The target was the UPF0250 protein Sde_3336 from Gammaproteobacteria.

Target sequence: MSNQEPPKIEFPCPDYPIKTLGVASDEFLDVVLAVMDKHAPGFDRDKLEVRASSKGKFQSYTVYITATGIEQLQAIHEDLKKHPGTRMVM

Starting binder: QKLSKKERAFKYNYKFYKKAAKEFVDYLIKNNKKDEIEIFDSLNKKEYSKEFSKYLKELEEKAKKQ

Here is the predicted structure of the unmutated complex.
């Protein structure tokens, strides 16, 4: 993630936000949720935040997870980026 | 101690967020898809610093000039 004096993160880190920006479709949301189920089972689906772009072509999805380590975060980023609907992962 | 959860995540990932945004805008320019820049409207400005918001604006302006 960061390569120069990164901020300290203590694991486990509850309520760690992961934001995926991509196409506005239910299929894409299902992909995002499946990735989070795989790597962070037990995340609170009621905390999902959705925000649309001004013309509605895109949405951002913020999922809050308990982050358990850098390897977990990297795996989530990799899986999200595989999907063609993904534009950015933050 | 006063930082929200989102502010903490931003502070820890700031360099990564800038790199991701730049790579996306470079992709849009290369592929003639500048109208997709609207995706940045799906970000909540309150989660980010003024510096990051300014950086996003500069990237948007770069895309419009192409």
């Amino acid at each position: 993630m960061s390569n120069q004096e990164p901020p300290k993160i203590e694991f486990p880190c509850p309520d760690y936000p992961i934001k995926t920006l991509g196409v506005a479709s239910d299929e894409f949301l299902d992909v995002v949720l499946a990735v989070m189920d795989k790597h962070a089972p037990g995340f609170d689906r009621d905390k999902l935040e959705v925000r649309a772009s001004s013309k509605g072509k895109f949405q951002s999805y913020t999922v809050y997870i308990t982050a358990t380590g850098i390897e977990q975060l990297q795996a989530i980023h990799e899986d999200l980026k595989k999907h063609p609907g993904t534009r950015m992962v933050m | 101690q006063k930082l929200s959860k989102k502010e903490r995540a931003f502070k820890y990932n700031y360099k990564f967020y800038k790199k991701a945004a730049k790579e996306f805008v470079d992709y849009l320019i290369k592929n003639n898809k500048k109208d997709e820049i609207e995706i940045f409207d799906s970000l909540n400005k309150k989660e980010y610093s003024k510096e990051f918001s300014k950086y996003l604006k500069e990237l948007e302006e770069k895309a419009k000039k192409q």

All structures and binding outcomes below were computed predictions, and none was measured.

## Mutant 1

The binder received isoleucine in place of Asn13, tyrosine in place of Ile39 and glutamate in place of Tyr48. Predicted affinity was far lower than for the starting design, which served as the reference. The original residues had, respectively, hydrogen-bonded to target Tyr16, nestled against target Leu21, Phe58 and Arg87, and touched target Met90. The mutant could not be placed reliably, and the loss could not be assigned to one mutation.

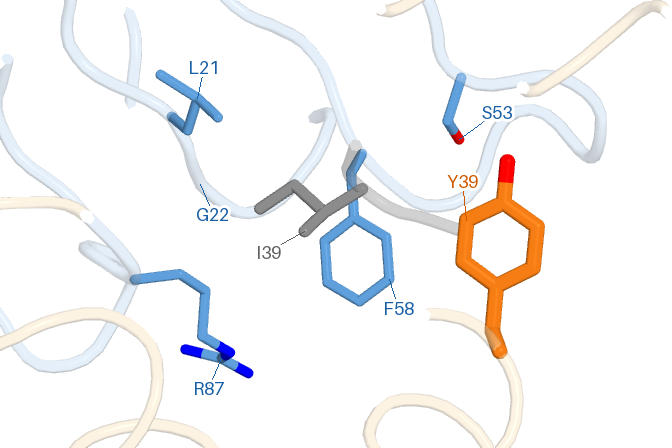
Tyrosine (orange) in place of Ile39 (gray), overlaid on the reference pose, with target Leu21, Phe58 and Arg87 in blue. Each close-up shows one of several predicted models, with close polar atoms joined by dashes; some don't hold up in repeat predictions, and the text doesn't count them.

## Mutant 2

With glycine in place of binder Phe40, the modelled interaction got much weaker. The ring had reached from helix 2 to target Met88, and without it no dependable binding arrangement emerged. Glycine removes that hydrophobic contact and also tends to loosen helices, so either effect could have been responsible.

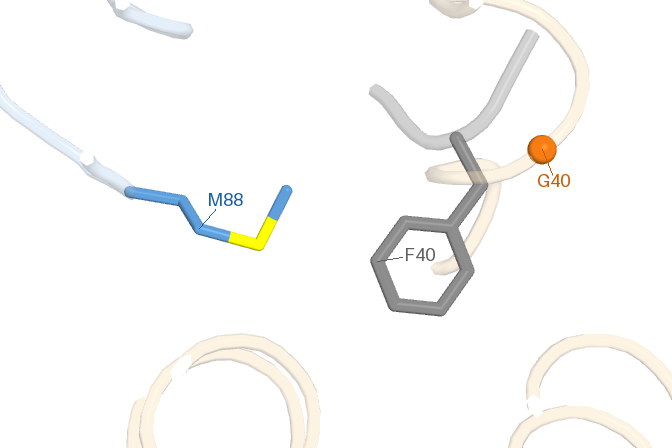
Glycine in place of Phe40, beside target Met88.

## Mutant 3

This binder carried leucine in place of Lys5, isoleucine in place of Ser42 and aspartate in place of Lys45. It came out far behind in the prediction, with its position on the target uncertain. In the reference, Lys5 lay against target Asp15, while Lys45, in a loop, had no lasting partner. Binder Ser42 sat against target Ser53 and Gln59, its backbone hydrogen-bonded to target Ser60. Crowding there was plausible, but the mutations were not separated.

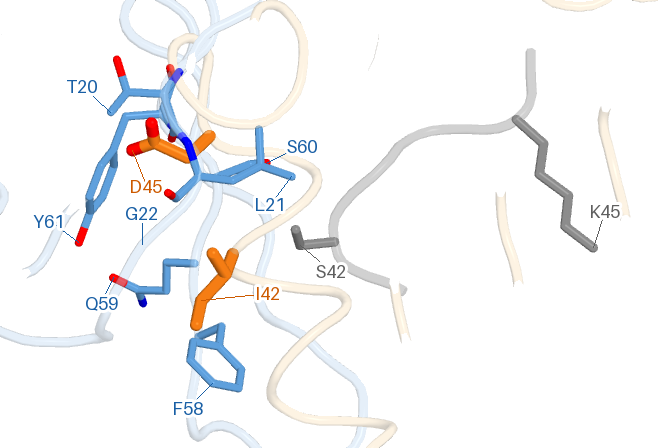
Isoleucine in place of Ser42 and aspartate in place of Lys45, overlaid on the reference pose with target Phe58, Gln59 and Ser60.

## Mutant 4

Glutamate in place of Lys6, valine in place of Ile39 and isoleucine in place of Ser42 left the binder with much lower predicted affinity. No trustworthy complex was obtained. Lys6 had formed a salt bridge with target Glu49 and a hydrogen bond with target Tyr64, so reversing its charge may have introduced repulsion. Valine also shortened a hydrophobic side chain, and the Ser42 mutation was shared with mutant 3.

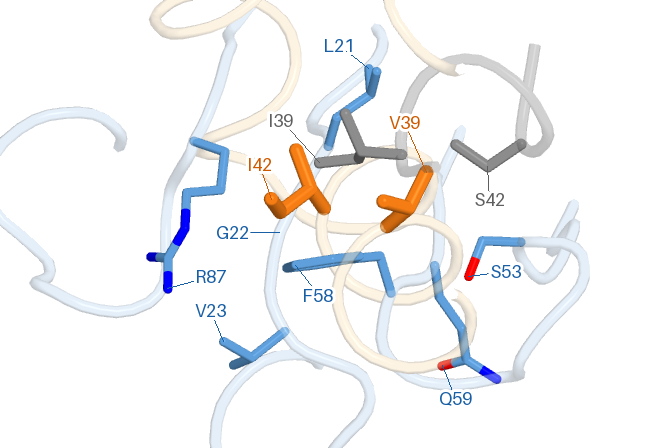
Isoleucine in place of Ser42 and valine in place of Ile39, overlaid on the reference pose with target Leu21, Ser53 and Phe58.

## Mutant 5

Isoleucine in place of binder Ser42 was tested alone, and the mutant came out far behind in the prediction. It had no well-defined position on the target. Serine had let the end of helix 2 approach target Ser53, Gln59 and Ser60 closely enough for a backbone hydrogen bond, which a bulkier, branched side chain probably prevented. This mutation alone could have accounted for the losses in mutants 3 and 4.

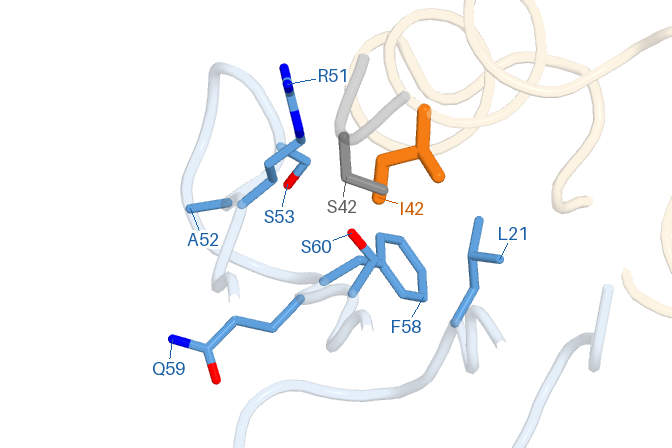
Isoleucine in place of Ser42, with target Ser53, Gln59 and Ser60.

## Mutant 6

The binder received threonine in place of Ala20, valine in place of Ala21 and aspartate in place of Lys46. The modelled interaction got stronger, and this mutant became the reference. Both alanines, on helix 1, had only grazed the target around Met88. Now Thr20 rested against target Met88 and Val21 against target Met90, while binder position 46 made no persistent contact before or after. Better filling of the space over the methionines was a likely explanation, although no mutation was tested alone.

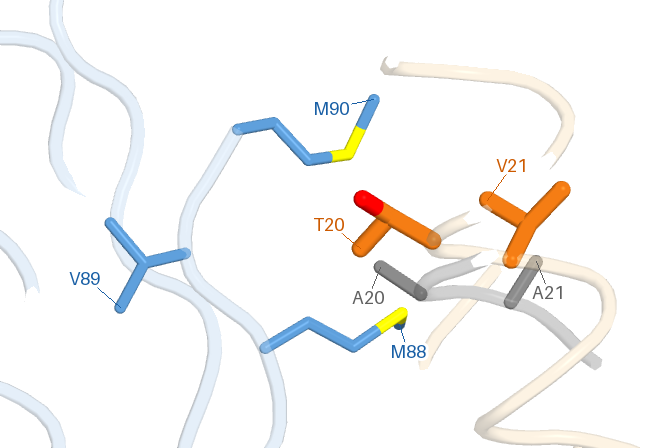
Threonine in place of Ala20 and valine in place of Ala21, with target Met88, Val89 and Met90.

## Mutant 7

Methionine in place of binder Ile39 gave a predicted affinity far below that of the new reference. Isoleucine had fitted among target Leu21, Phe58, Arg87 and Met88, whereas the mutant found no convincing placement. Methionine is also hydrophobic, but longer, unbranched and more flexible, which suggested that shape mattered at this site.

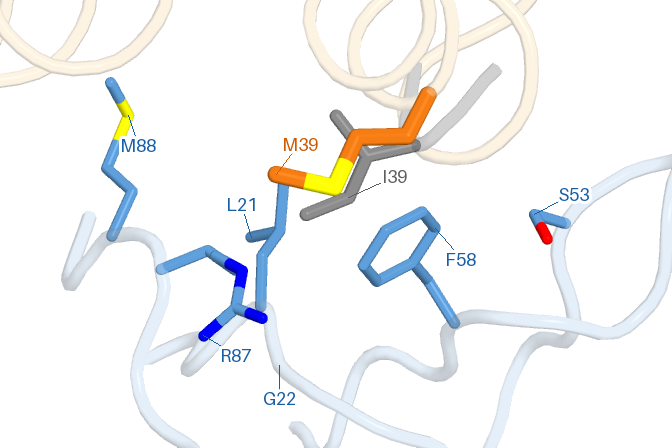
Methionine in place of Ile39, with target Leu21, Phe58, Arg87 and Met88.

## Mutant 8

With isoleucine in place of binder Ala9, the mutant came out far ahead in the prediction and became the reference, retaining the mutations of mutant 6. The alanine, on helix 1, had touched only target Pro17, while isoleucine reached target Tyr16 as well, probably burying more nonpolar surface. Nearby, binder Lys5 traded its contact with target Asp15 for a hydrogen bond to the backbone of target Pro14. Binder Arg8 gained a hydrogen bond to the backbone of target Lys8, and binder Val21 now also met target Met88.

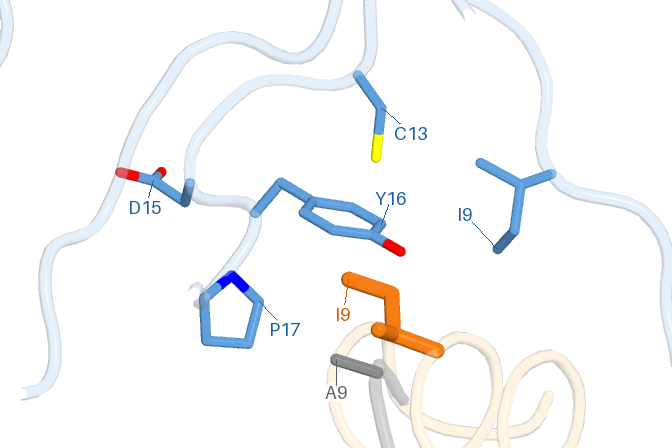
Isoleucine in place of Ala9, with target Asp15, Tyr16 and Pro17.

## Mutant 9

This binder carried methionine in place of Lys5, phenylalanine in place of Glu36 and tryptophan in place of Glu38. Its modelled interaction was much weaker. Met5 touched target Cys13 but lacked the hydrogen bond to target Pro14. Phe36 still met target Phe58 but could not form the salt bridge to target Arg87. Glu38 had hydrogen-bonded to target Ser53 and the backbone of target Lys55 and Lys57, whereas tryptophan merely leaned on Lys55. The binder shifted, and its Asp35 lost a salt bridge to target Lys57. Hydrophobic bulk seemed a poor substitute for these polar contacts.

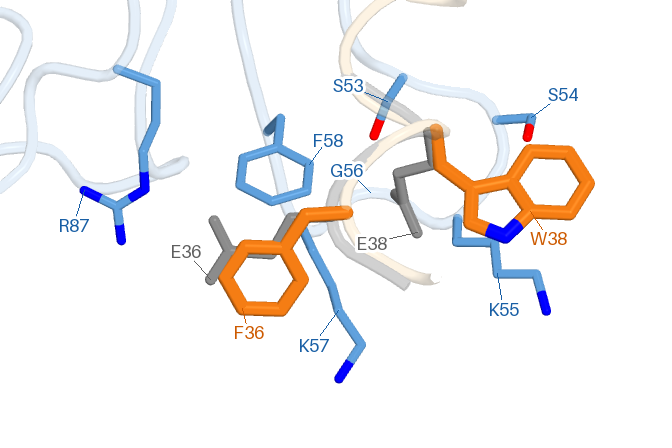
Tryptophan in place of Glu38 and phenylalanine in place of Glu36, with target Ser53, Lys55, Lys57, Phe58 and Arg87.

## Mutant 10

Leucine in place of binder Lys11, on helix 1, lowered predicted affinity sharply. Both side chains lay against target Pro7, so the local contacts did not explain the drop. Elsewhere, hydrogen bonds from binder Arg8 and Glu38 to the backbone of target Lys8 and Lys57, respectively, disappeared, possibly through an indirect effect.

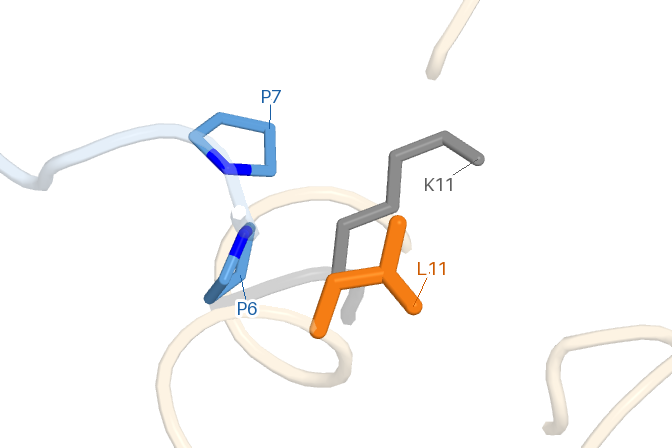
Leucine in place of Lys11, beside target Pro6 and Pro7.

## Mutant 11

Arginine in place of Tyr12, serine in place of Phe24 and isoleucine in place of Asp41 put the binder far behind in the prediction. Arg12 formed a salt bridge with target Glu10 instead of covering target Ile9. Ser24 kept contact with target Met88 and hydrogen-bonded to the backbone of target Val89, but no longer reached target Arg87. Ile41 lost the aspartate's contacts with target Ser53 and Ser54, including a hydrogen bond.

The binder moved, and its Arg8 let go of target Pro7 and Lys8. Its Lys5 and Lys6 gained salt bridges to target Asp15 and Glu49, but these apparently did not make up for the lost packing and hydrogen bonds.

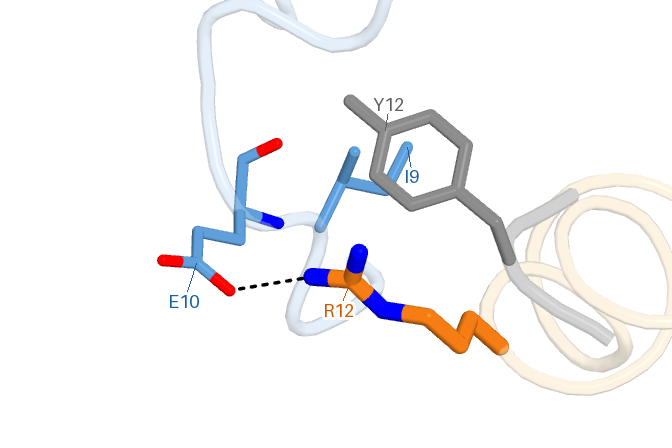
Arginine in place of Tyr12, with the reference binder overlaid on the new pose beside target Ile9 and Glu10.

## Mutant 12

The binder received methionine in place of Phe24, asparagine in place of Ile39 and tyrosine in place of Ser42. The modelled interaction got far weaker, and the complex was too uncertain to interpret. Judging from the reference, the mutations removed a ring from target Arg87 and Met88, put a polar amide in a largely hydrophobic site and crowded the approach to target Ser60. Any of these could have contributed.

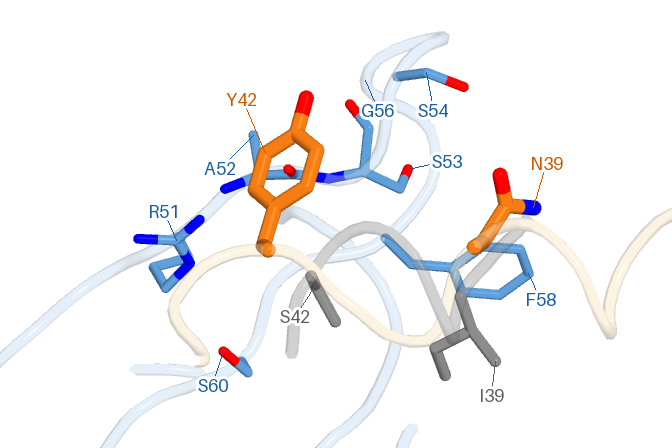
Asparagine in place of Ile39 and tyrosine in place of Ser42, overlaid on the reference pose with target Ser53, Phe58 and Ser60.

## Mutant 13

With isoleucine in place of Tyr12, phenylalanine in place of Tyr17 and asparagine in place of Ile39, the binder's predicted affinity was much lower. The two tyrosines had contacted target Ile9 and Met90, respectively, and no new contacts could be trusted. Asparagine, shared with mutant 12, was a reasonable suspect because burying an unpaired amide is costly, but it was not isolated.

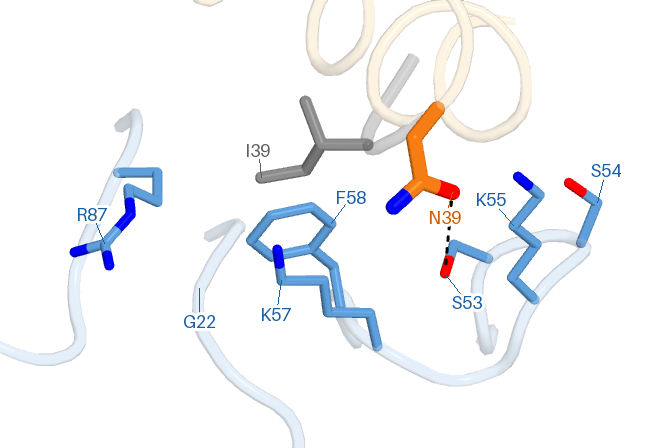
Asparagine in place of Ile39, with target Ser53, Phe58 and Arg87.

## Mutant 14

Methionine in place of binder Ile39 was tried on the current reference and came out far behind in the prediction. As in mutant 7, the fit against target Leu21, Phe58, Arg87 and Met88 gave way to an unresolved complex. The added packing from binder Ile9 evidently could not compensate.

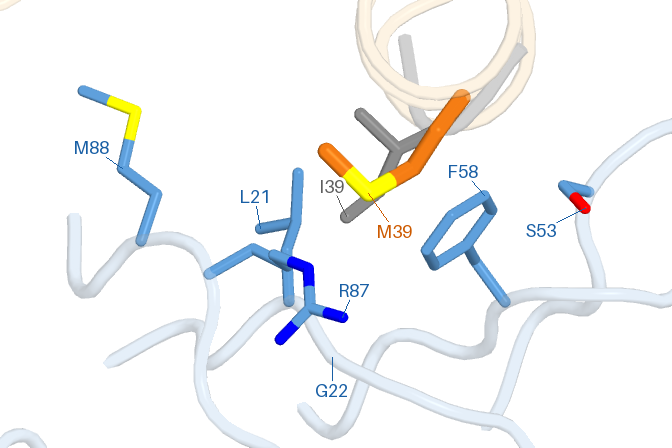
Methionine in place of Ile39, among target Leu21, Phe58, Arg87 and Met88.

## Mutant 15

Isoleucine in place of binder Ser42 was also repeated on this reference, and the modelled interaction got much weaker. Serine had been tucked against target Ser53, Gln59 and Ser60, while the mutant lacked a reliable placement. The same result in two backgrounds supported the inference that there was little room here.

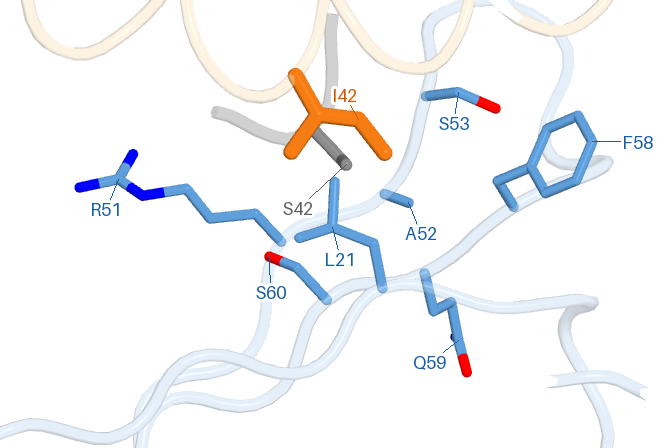
Isoleucine in place of Ser42, beside target Ser53, Gln59 and Ser60.

## Mutant 16

This binder carried histidine in place of Glu38, tyrosine in place of Ile39 and serine in place of Asp41. Predicted affinity was far lower, and no credible binding arrangement was found. Both carboxylates had hydrogen-bonded to the target loop running from Ser53 to Lys57. Their removal, the larger ring at binder position 39, or both could have dislodged helix 2.

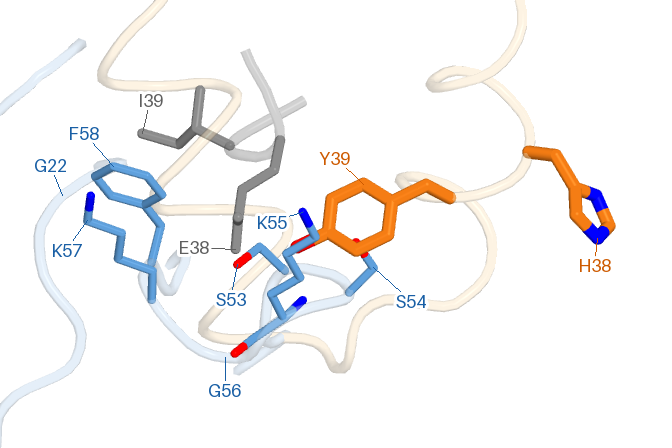
Histidine in place of Glu38 and tyrosine in place of Ile39, overlaid on the reference pose with target Ser53, Lys55, Lys57 and Phe58.

## Final design

Mutant 8 was the best overall, far ahead of the start in the prediction. It carried isoleucine in place of Ala9, threonine in place of Ala20, valine in place of Ala21 and aspartate in place of Lys46.

Final binder: QKLSKKERIFKYNYKFYKKTVKEFVDYLIKNNKKDEIEIFDSLNKDEYSKEFSKYLKELEEKAKKQ

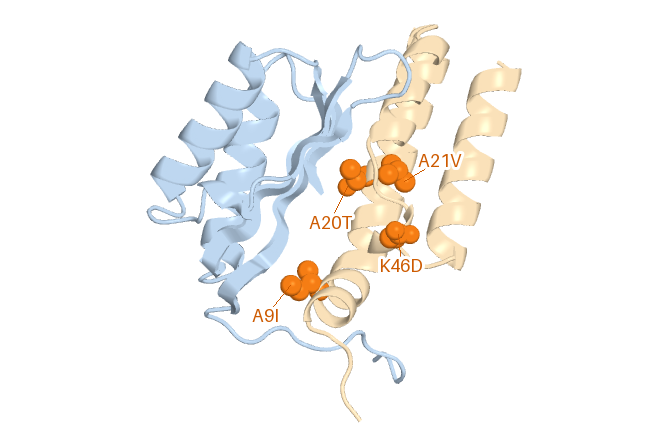
The final complex, with the target pale blue, the binder pale orange and side chains that differ from the start as orange spheres.

## What the target wanted

On binder helix 1, the predictions favored moderately larger side chains where alanines had made little contact. The clearest case was Ile9 against target Tyr16 and Pro17. Binder Thr20 and Val21, introduced together with Asp46, joined Tyr17, Phe24 and Phe40 in covering target Met88 and Met90.

On helix 2, they favored the original residues: branched Ile39 against target Leu21 and Phe58, aromatic Phe40 against target Met88, and small Ser42 beside target Ser60. Combined mutants also suggested keeping acidic side chains, with binder Glu36 paired to target Arg87, and binder Glu38 and Asp41 hydrogen-bonded to the target loop from Ser53 to Lys57.

The single mutations to avoid in the binder were methionine at 39, glycine at 40, isoleucine at 42 and, for unclear reasons, leucine at 11. Every mutant that altered Ile39 or Ser42, or exchanged those acidic residues for hydrophobic ones, came out far behind in the prediction.